A phenylalanine projecting from a helix marks this site on the ribonuclease P protein component from Pseudomonadota, alongside hydrophobic strand residues and a lysine-rich loop. The binder is a helical miniprotein of 63 residues. All structures and binding outcomes described here are computational estimates, and none has been measured.

Target sequence: MKVSSLKGNAKFDSIFISNDYQIQAGPFKILLKKNRTNDLSLGLIIPKKKIALASNRNFVKRRVREIIRNEKFLGHDIIFLVKQKIKDFDKTKVKNHINNLKRKLESISNATQSNQ

Starting binder: MNEELLKALFNLYGINPEGKPELVKLIEKEIEKYRKANSSEAATELIEVIDDYLEEEKKKEQQ

Co-folded model of the target and the binder:
């Protein structure tokens, strides 16, 4: 299943301004908005001031793409962002936070798909 | 147009835009750059400019 990058600034604006759901786990936040297609798009906002090393930013990017790669999230545009600085990057803690985001996403997806 | 996104960005940071005209102008300018860009990094660059400004303001307050 393909996870597209968010294209065009209008989708980014729309998600920031009027998202359907916001979920948070540790220093991470996801904004979720239904789109009018059956596509799955992801925008990643991972500021270098919050995660300094490029290898650590790439670790987060890979984990986030993995957790959202699910047929349950088709028809959604998603922003993932790092809200808090991570001074001592611990891969285990980061994985746990991202897994918590996954659980919350699945809970939202199950609720919206229960009528299908 | 820019006002809706600017408000959303200030809410993201938990910051009231009143009394911060320089930050408002910076964000408005960077929103225009972001909207002209067709890049997956454009949103991160917008956030990084805001982060840099706020970090510099924090340094001034600590001195």
């Amino acid at each position: 299943m393909k996870v597209s990058s968010l294209k065009g600034n209008a989708k980014f604006d729309s998600i920031f301004i009027s998202n359907d759901y916001q979920i948070q786990a540790g220093p991470f936040k996801i904004l979720l908005k239904k789109n009018r297609t059956n596509d799955l798009s992801l925008g990643l906002i991972i500021p270098k001031k919050k995660i300094a090393l490029a290898s650590n930013r790439n670790f987060v990017k890979r984990r986030v793409r993995e957790i959202i790669r699910n047929e349950k999230f088709l028809g959604h545009d998603i922003i993932f962002l790092v809200k808090q600085k991570i001074k001592d990057f611990d891969k285990t803690k980061v994985k746990n936070h991202i897994n918590n985001l996954k659980r919350k996403l699945e809970s939202i997806s199950n609720a919206t798909q229960s009528n299908q | 147009m820019n006002e809706e996104l600017l408000k959303a960005l200030f809410n993201l940071y938990g910051i009231n835009p009143e009394g911060k005209p320089e930050l408002v102008k910076l964000i408005e300018k960077e929103i225009e750059k972001y909207r002209k860009a067709n890049s997956s990094e454009a949103a991160t660059e917008l956030i990084e400019v805001i982060d840099d400004y706020l970090e510099e303001e924090k340094k001034k307050e600590q001195q």

Initially, the binder's first helix lies against that phenylalanine, target Phe16, and its neighbour Ile17. The second helix meets target Asn9, Phe12 and Asp13, and the third runs past target Ile45 toward Lys49 and Lys50. Each variant is built on and compared with the incumbent, the best design so far.

The first variant changes binder Glu4 to Gln and Leu9 to Phe, leaving predicted binding about the same. Gln4 rests on target Ile17 as the glutamate did, while Phe9 turns a glancing contact with target Phe16 into fuller packing. The pair brings no evident benefit and is not kept.

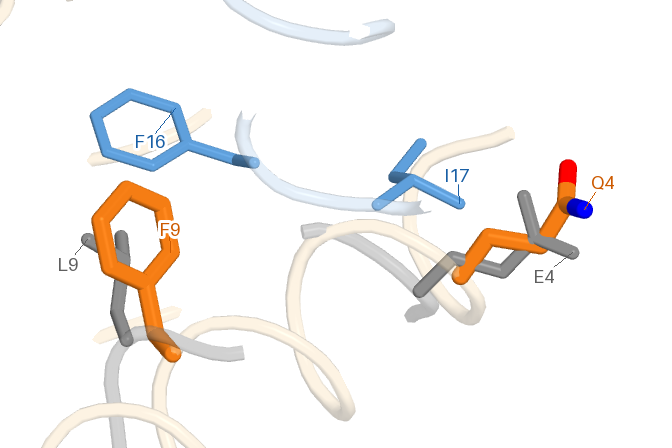
Binder Glu4 to Gln and Leu9 to Phe near target Phe16 and Ile17, with old side chains gray, new ones orange and target residues blue. The close-ups each come from a single predicted structure, whose polar contacts are dashed; a bond that most other predictions lack is treated as absent in the text.

With binder Leu5 to Tyr and Tyr34 to Arg, the modelled interaction gets weaker. Leu5 lay against target Phe16, and Tyr34 hydrogen-bonded to target Asn9 while contacting Phe12 and Asp13. The variant cannot be placed reliably, so its contacts are unknown, and either change could be responsible.

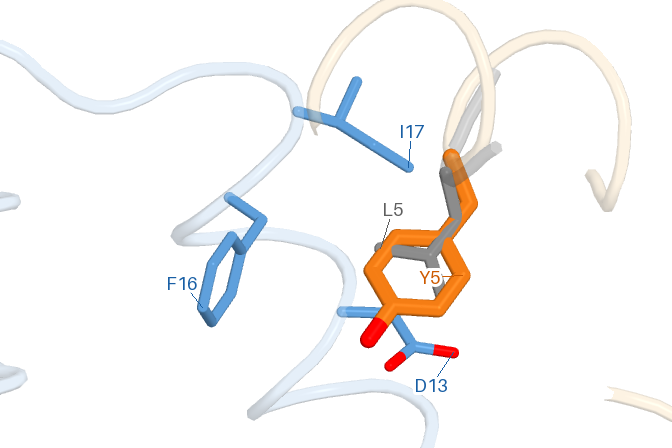
Binder Leu5 to Tyr beside target Asp13, Phe16 and Ile17.

Changing binder Arg35 to Glu makes little difference to predicted binding. A salt bridge to target Asp13 and a backbone hydrogen bond to target Asn9 disappear, while binder Asp52 gains packing against target Lys49. That salt bridge appears dispensable here, although the incumbent retains Arg35.

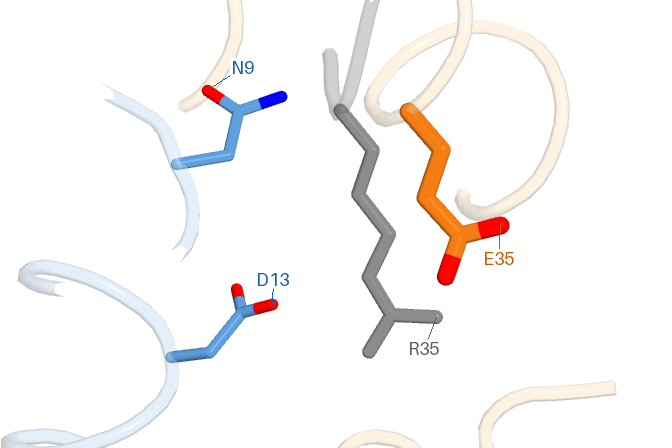
Binder Arg35 to Glu with target Asn9 and Asp13.

Binder Leu5 to Phe and Ala43 to Met together leave the modelled interaction essentially level. Phe5 extends beyond target Phe16 to Asp13 and Ile17, and Met43 adds target Phe16 to the alanine's contacts with Phe12 and Ile45. Broader hydrophobic contact evidently does not guarantee a gain, and neither change is adopted.

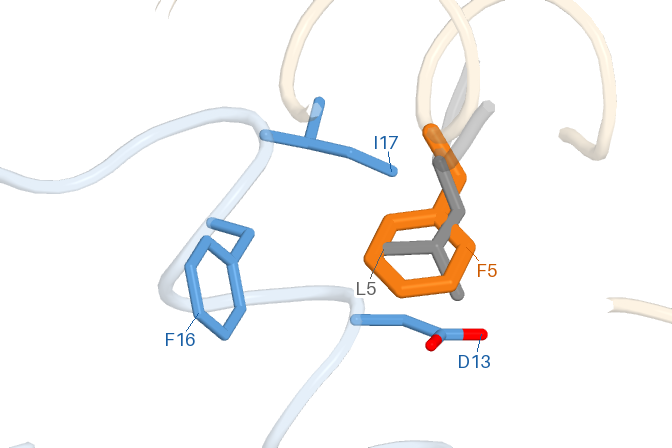
Binder Leu5 to Phe beside target Asp13, Phe16 and Ile17.

Predicted binding holds steady when binder Glu4 changes to Arg. Both residues lean on target Ile17, probably through the hydrocarbon part of the side chain, which would explain why reversing the charge matters so little. Glu4 stays.

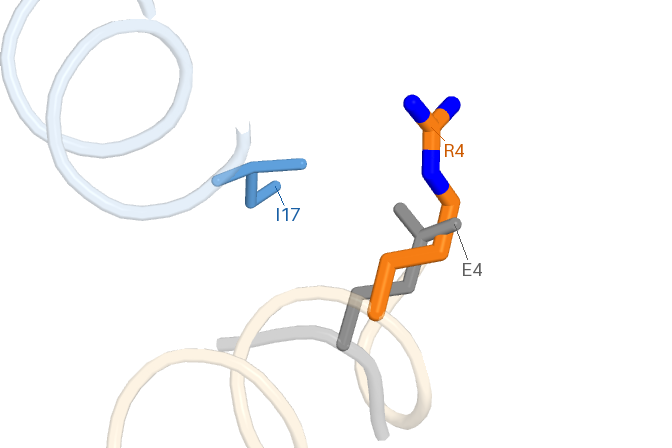
Binder Glu4 to Arg next to target Ile17.

Combining binder Leu9 to Lys with Asp51 to Met is predicted to diminish binding. Leu9 grazed target Phe16 and Asp51 formed a salt bridge with target Lys50, but the variant has no dependable modelled arrangement. A charge near the hydrophobic patch may be costly, though its effect cannot be separated from that of Met51.

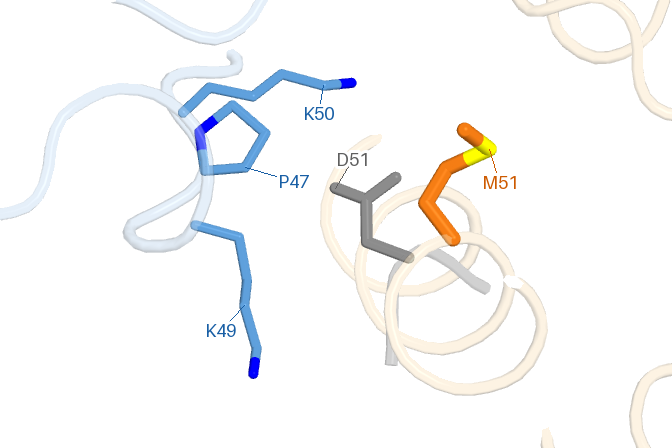
Binder Asp51 to Met near target Pro47, Lys49 and Lys50, with the variant superimposed on the earlier design's pose.

Binder Glu4 to Asp with Ser40 to Arg has no appreciable effect on the modelled interaction. The shorter Asp4 still reaches target Ile17. Ser40 brushed target Leu44, whereas Arg40 finds no consistent partner, and the incumbent stands.

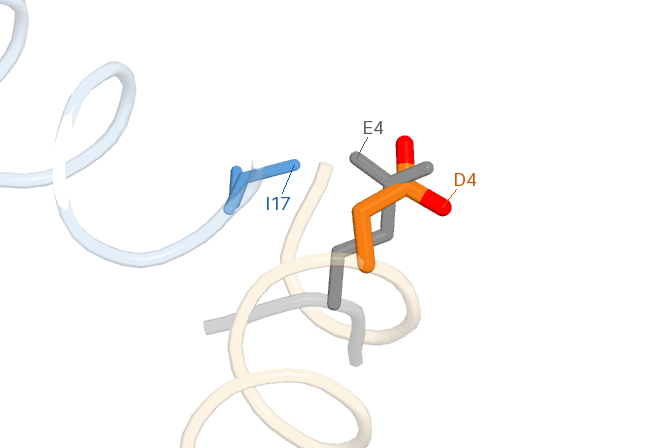
Binder Glu4 to Asp next to target Ile17.

A change of binder Tyr13 to Lys is predicted to be roughly neutral. The tyrosine had no lasting contact, and the lysine sits near the like charge of target Lys50. Any repulsion seems small, perhaps because both flexible side chains can turn toward solvent. The change is dropped.

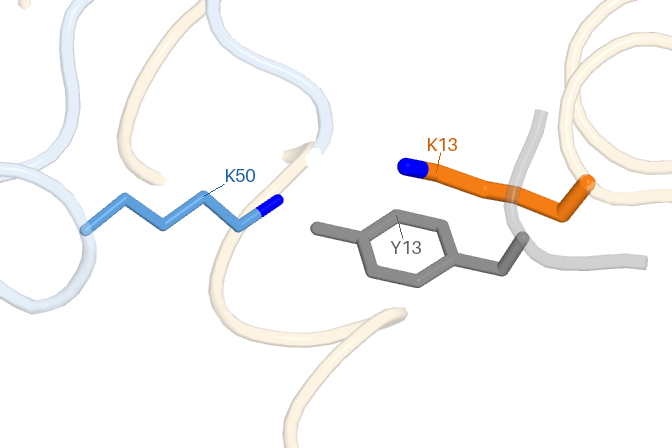
Binder Tyr13 to Lys near target Lys50.

Binder Thr44 to Ile also leaves predicted binding where it was. A hydrogen bond to the backbone of target Leu44 gives way to packing against target Ile45, and binder Asp52 adds contact with target Lys49. The polar loss and nonpolar gain may cancel, and Thr44 remains.

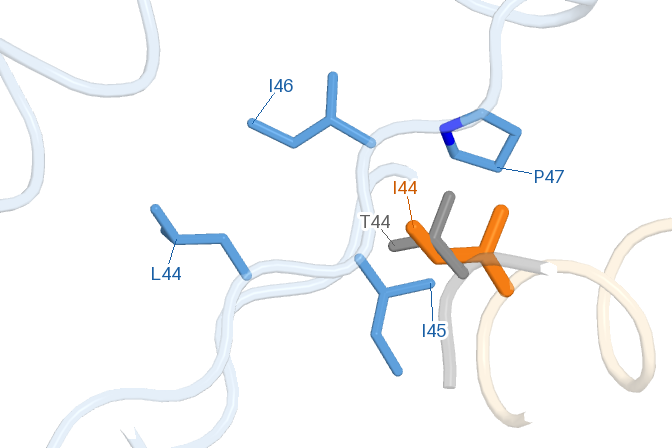
Binder Thr44 to Ile among target Leu44, Ile45, Ile46 and Pro47.

When binder Ala8 changes to Gly and Asp51 to Leu, the modelled interaction gets stronger, and this variant becomes the incumbent. Ala8 rested on target Ile17, while Gly8 only skims Phe16. Position 51 trades its salt bridge with target Lys50 for light contact with target Ile45, Lys50 and Leu81.

The binder also shifts. Its Leu12 gains a backbone hydrogen bond with target Lys29, while its Ala43 and Ile47 lose their packing against target Phe12 and Ile45, respectively. These contacts do not readily explain the gain, which may reflect the new seating and cannot be assigned to either change alone.

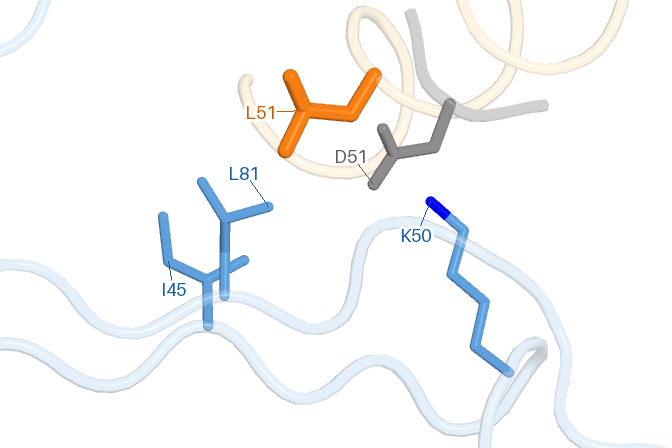
Binder Asp51 to Leu near target Ile45, Lys50 and Leu81, with the earlier binder superimposed on the variant's pose.

Binder Leu12 to Glu and Tyr13 to Asn yield about the same predicted binding as the new incumbent. Glu12 keeps the leucine's contact with target Leu31, loses Phe16, and forms salt bridges with target Lys29 and Lys83. Asn13 gives up a hydrogen bond that Tyr13 makes to the Lys83 backbone in the shifted pose, and binder Leu5 loses packing against target Phe16 and Ile17. The new ion pairs may merely offset these losses, and neither change is carried forward.

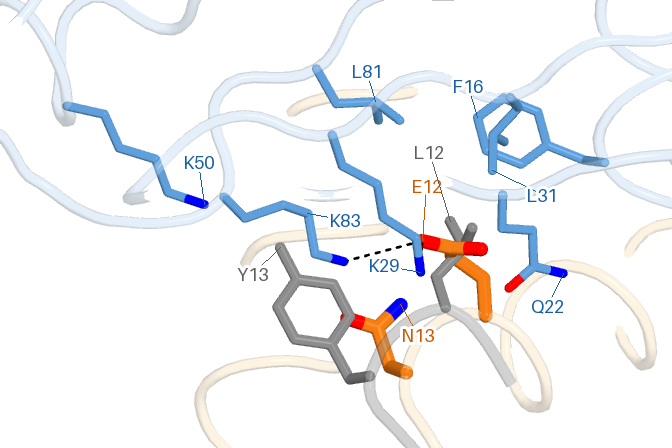
Binder Leu12 to Glu and Tyr13 to Asn among target residues including Phe16, Lys29, Leu31 and Lys83.

Changing binder Leu5 to Glu and Tyr34 to Glu is expected to diminish binding. Leu5 covered target Asp13, Phe16 and Ile17, and Tyr34 hydrogen-bonded to target Asn9 and Asp13. The variant's placement is uncertain, but carboxylates would plausibly fit poorly beside an aspartate and a hydrophobic patch.

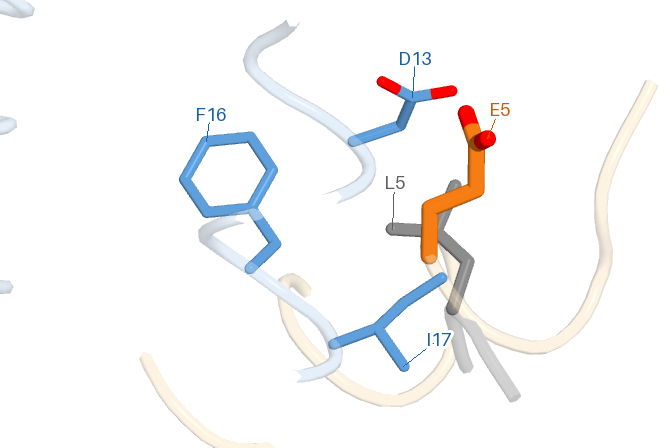
Binder Leu5 to Glu beside target Asp13, Phe16 and Ile17.

Changing binder Tyr13 to Phe and Asn38 to Asp is predicted to boost binding, and both enter the incumbent. Phe13 lacks the hydroxyl and no longer holds target Lys83. In the binder's loop, where Asn38 had no stable partner, Asp38 hydrogen-bonds to both the backbone and side chain of target Asn9. The pose moves again, bringing binder Ser40 and Ala43 against target Phe12, while binder Leu12 leaves target Phe16 and meets Gln22. The bonds to Asn9 are a plausible cause, but no variant isolates them.

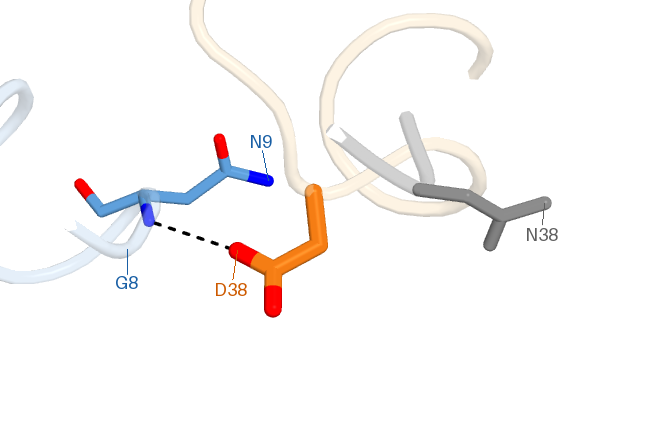
Binder Asn38 to Asp near target Gly8 and Asn9, with the earlier binder superimposed on the variant's pose.

With binder Tyr34 to Trp alone, the modelled interaction weakens. The larger ring touches target Asn9, Phe12, Asp13 and Phe16 but makes none of the tyrosine's hydrogen bonds to Asn9 and Asp13. This suggests that polar fit matters more than ring area here, consistent with the earlier paired variants carrying Arg34 or Glu34.

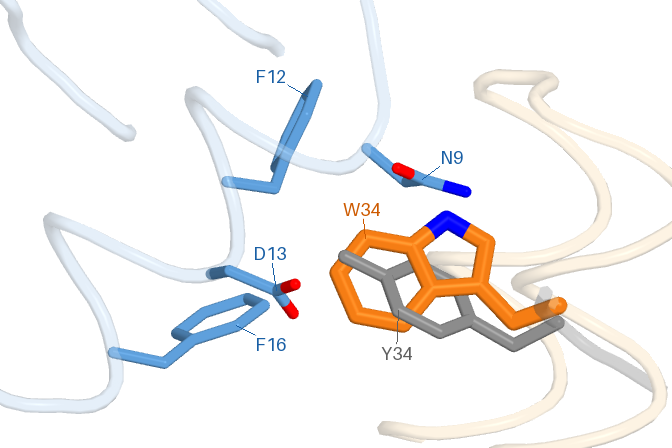
Binder Tyr34 to Trp among target Asn9, Phe12, Asp13 and Phe16.

With binder Ser40 to Glu, the modelled interaction grows stronger, and the change is kept. Glu40 preserves the contact with target Phe12 and reaches target Leu44, packing against it and hydrogen-bonding to its backbone. A long side chain that accepts hydrogen bonds probably suits this strand, whereas serine may be too short and arginine, tried in an earlier pose, offers donors instead. The gain comes despite binder Leu12 leaving target Gln22 and binder Tyr34 losing some contact with target Asn9 and Asp13.

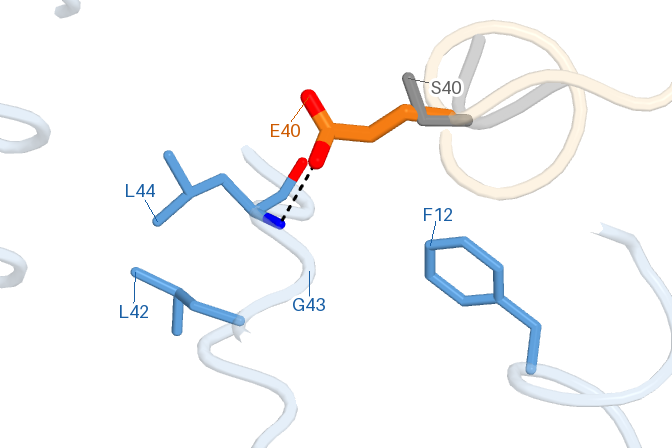
Binder Ser40 to Glu with target Phe12, Leu42, Gly43 and Leu44.

Binder Glu4 to Lys produces no clear shift in predicted binding and is not retained. The lysine lies against target Ile17, which the glutamate now only grazes. As with Gln, Arg and Asp, this position seems indifferent to charge.

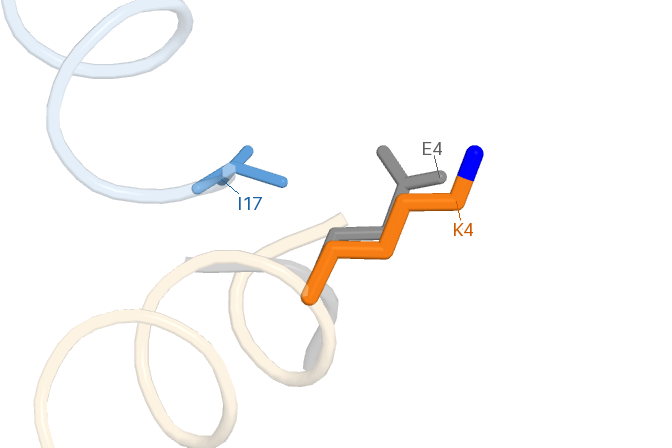
Binder Glu4 to Lys next to target Ile17.

After binder Met1 to Pro and Ile47 to Val, the modelled interaction is much as before. Position 1 has no steady partner in either form. Val47 maintains the contacts that Ile47 now makes with target Phe16 and Ile45, and binder Leu12 regains Phe16. The smaller branched residue seems adequate, but the incumbent is unchanged.

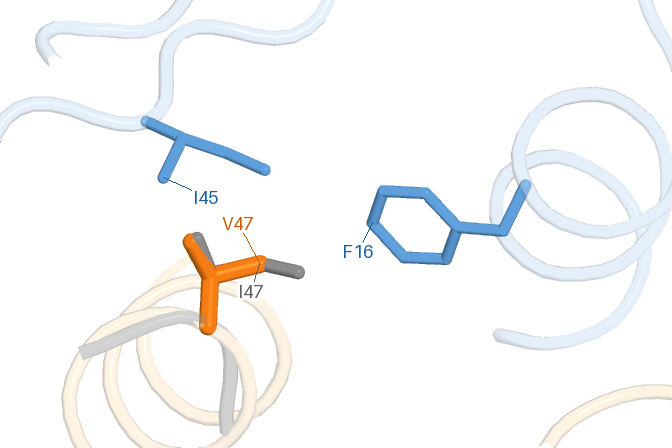
Binder Ile47 to Val with target Phe16 and Ile45.

Pairing binder Glu4 to Lys with Glu55 to Asp neither boosts nor diminishes predicted binding noticeably. Lys4 again meets target Ile17, and Asp55 preserves the salt bridge to target Lys50, whose flexibility probably accommodates either acid. Neither change is adopted.

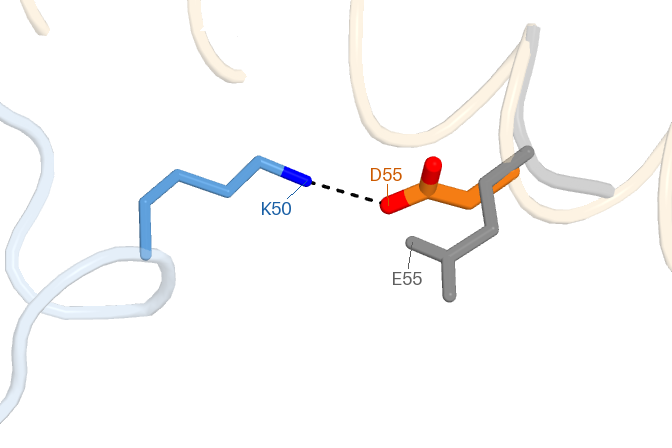
Binder Glu55 to Asp near target Lys50.

The best design overall carries Ala8 to Gly, Tyr13 to Phe, Asn38 to Asp, Ser40 to Glu and Asp51 to Leu. Its modelled interaction is far stronger than that of the starting binder, and its interface is predicted with confidence.

Final binder: MNEELLKGLFNLFGINPEGKPELVKLIEKEIEKYRKADSEEAATELIEVILDYLEEEKKKEQQ

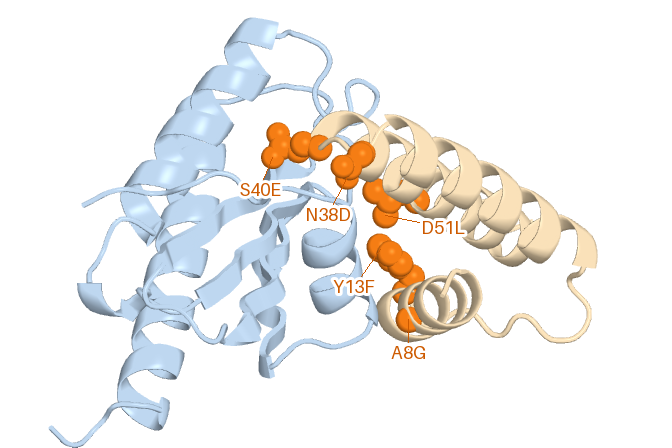
The whole final complex, with the target pale blue, the binder pale orange and side chains that differ from the start as orange spheres.

The predictions favor a binder that surrounds a hydrophobic centre with well-placed hydrogen bonds. On the binder, Tyr34 bonds to target Asn9 and Asp13, Asp38 engages Asn9, and Glu40 reaches the backbone of target Leu44. Single changes support Tyr34 and Glu40 directly, whereas Asp38 is supported only together with Phe13, and Gly8 only together with Leu51. In the centre, aliphatic side chains suffice: binder Leu5, Leu9 and Ile47 cover target Phe16, binder Ala43 meets target Phe12, and binder Leu12 meets target Leu31. Acids at binder positions 52 and 55 pair with target Lys49 and Lys50, while binder position 4 tolerates varied polar residues.

The predictions argue against replacing binder Tyr34, even with a larger aromatic ring. Less certainly, since the evidence comes from paired changes, they disfavor charges at binder positions 5 and 9 beside target Phe16. Simply enlarging the hydrophobic side chains around that phenylalanine brings no predicted gain.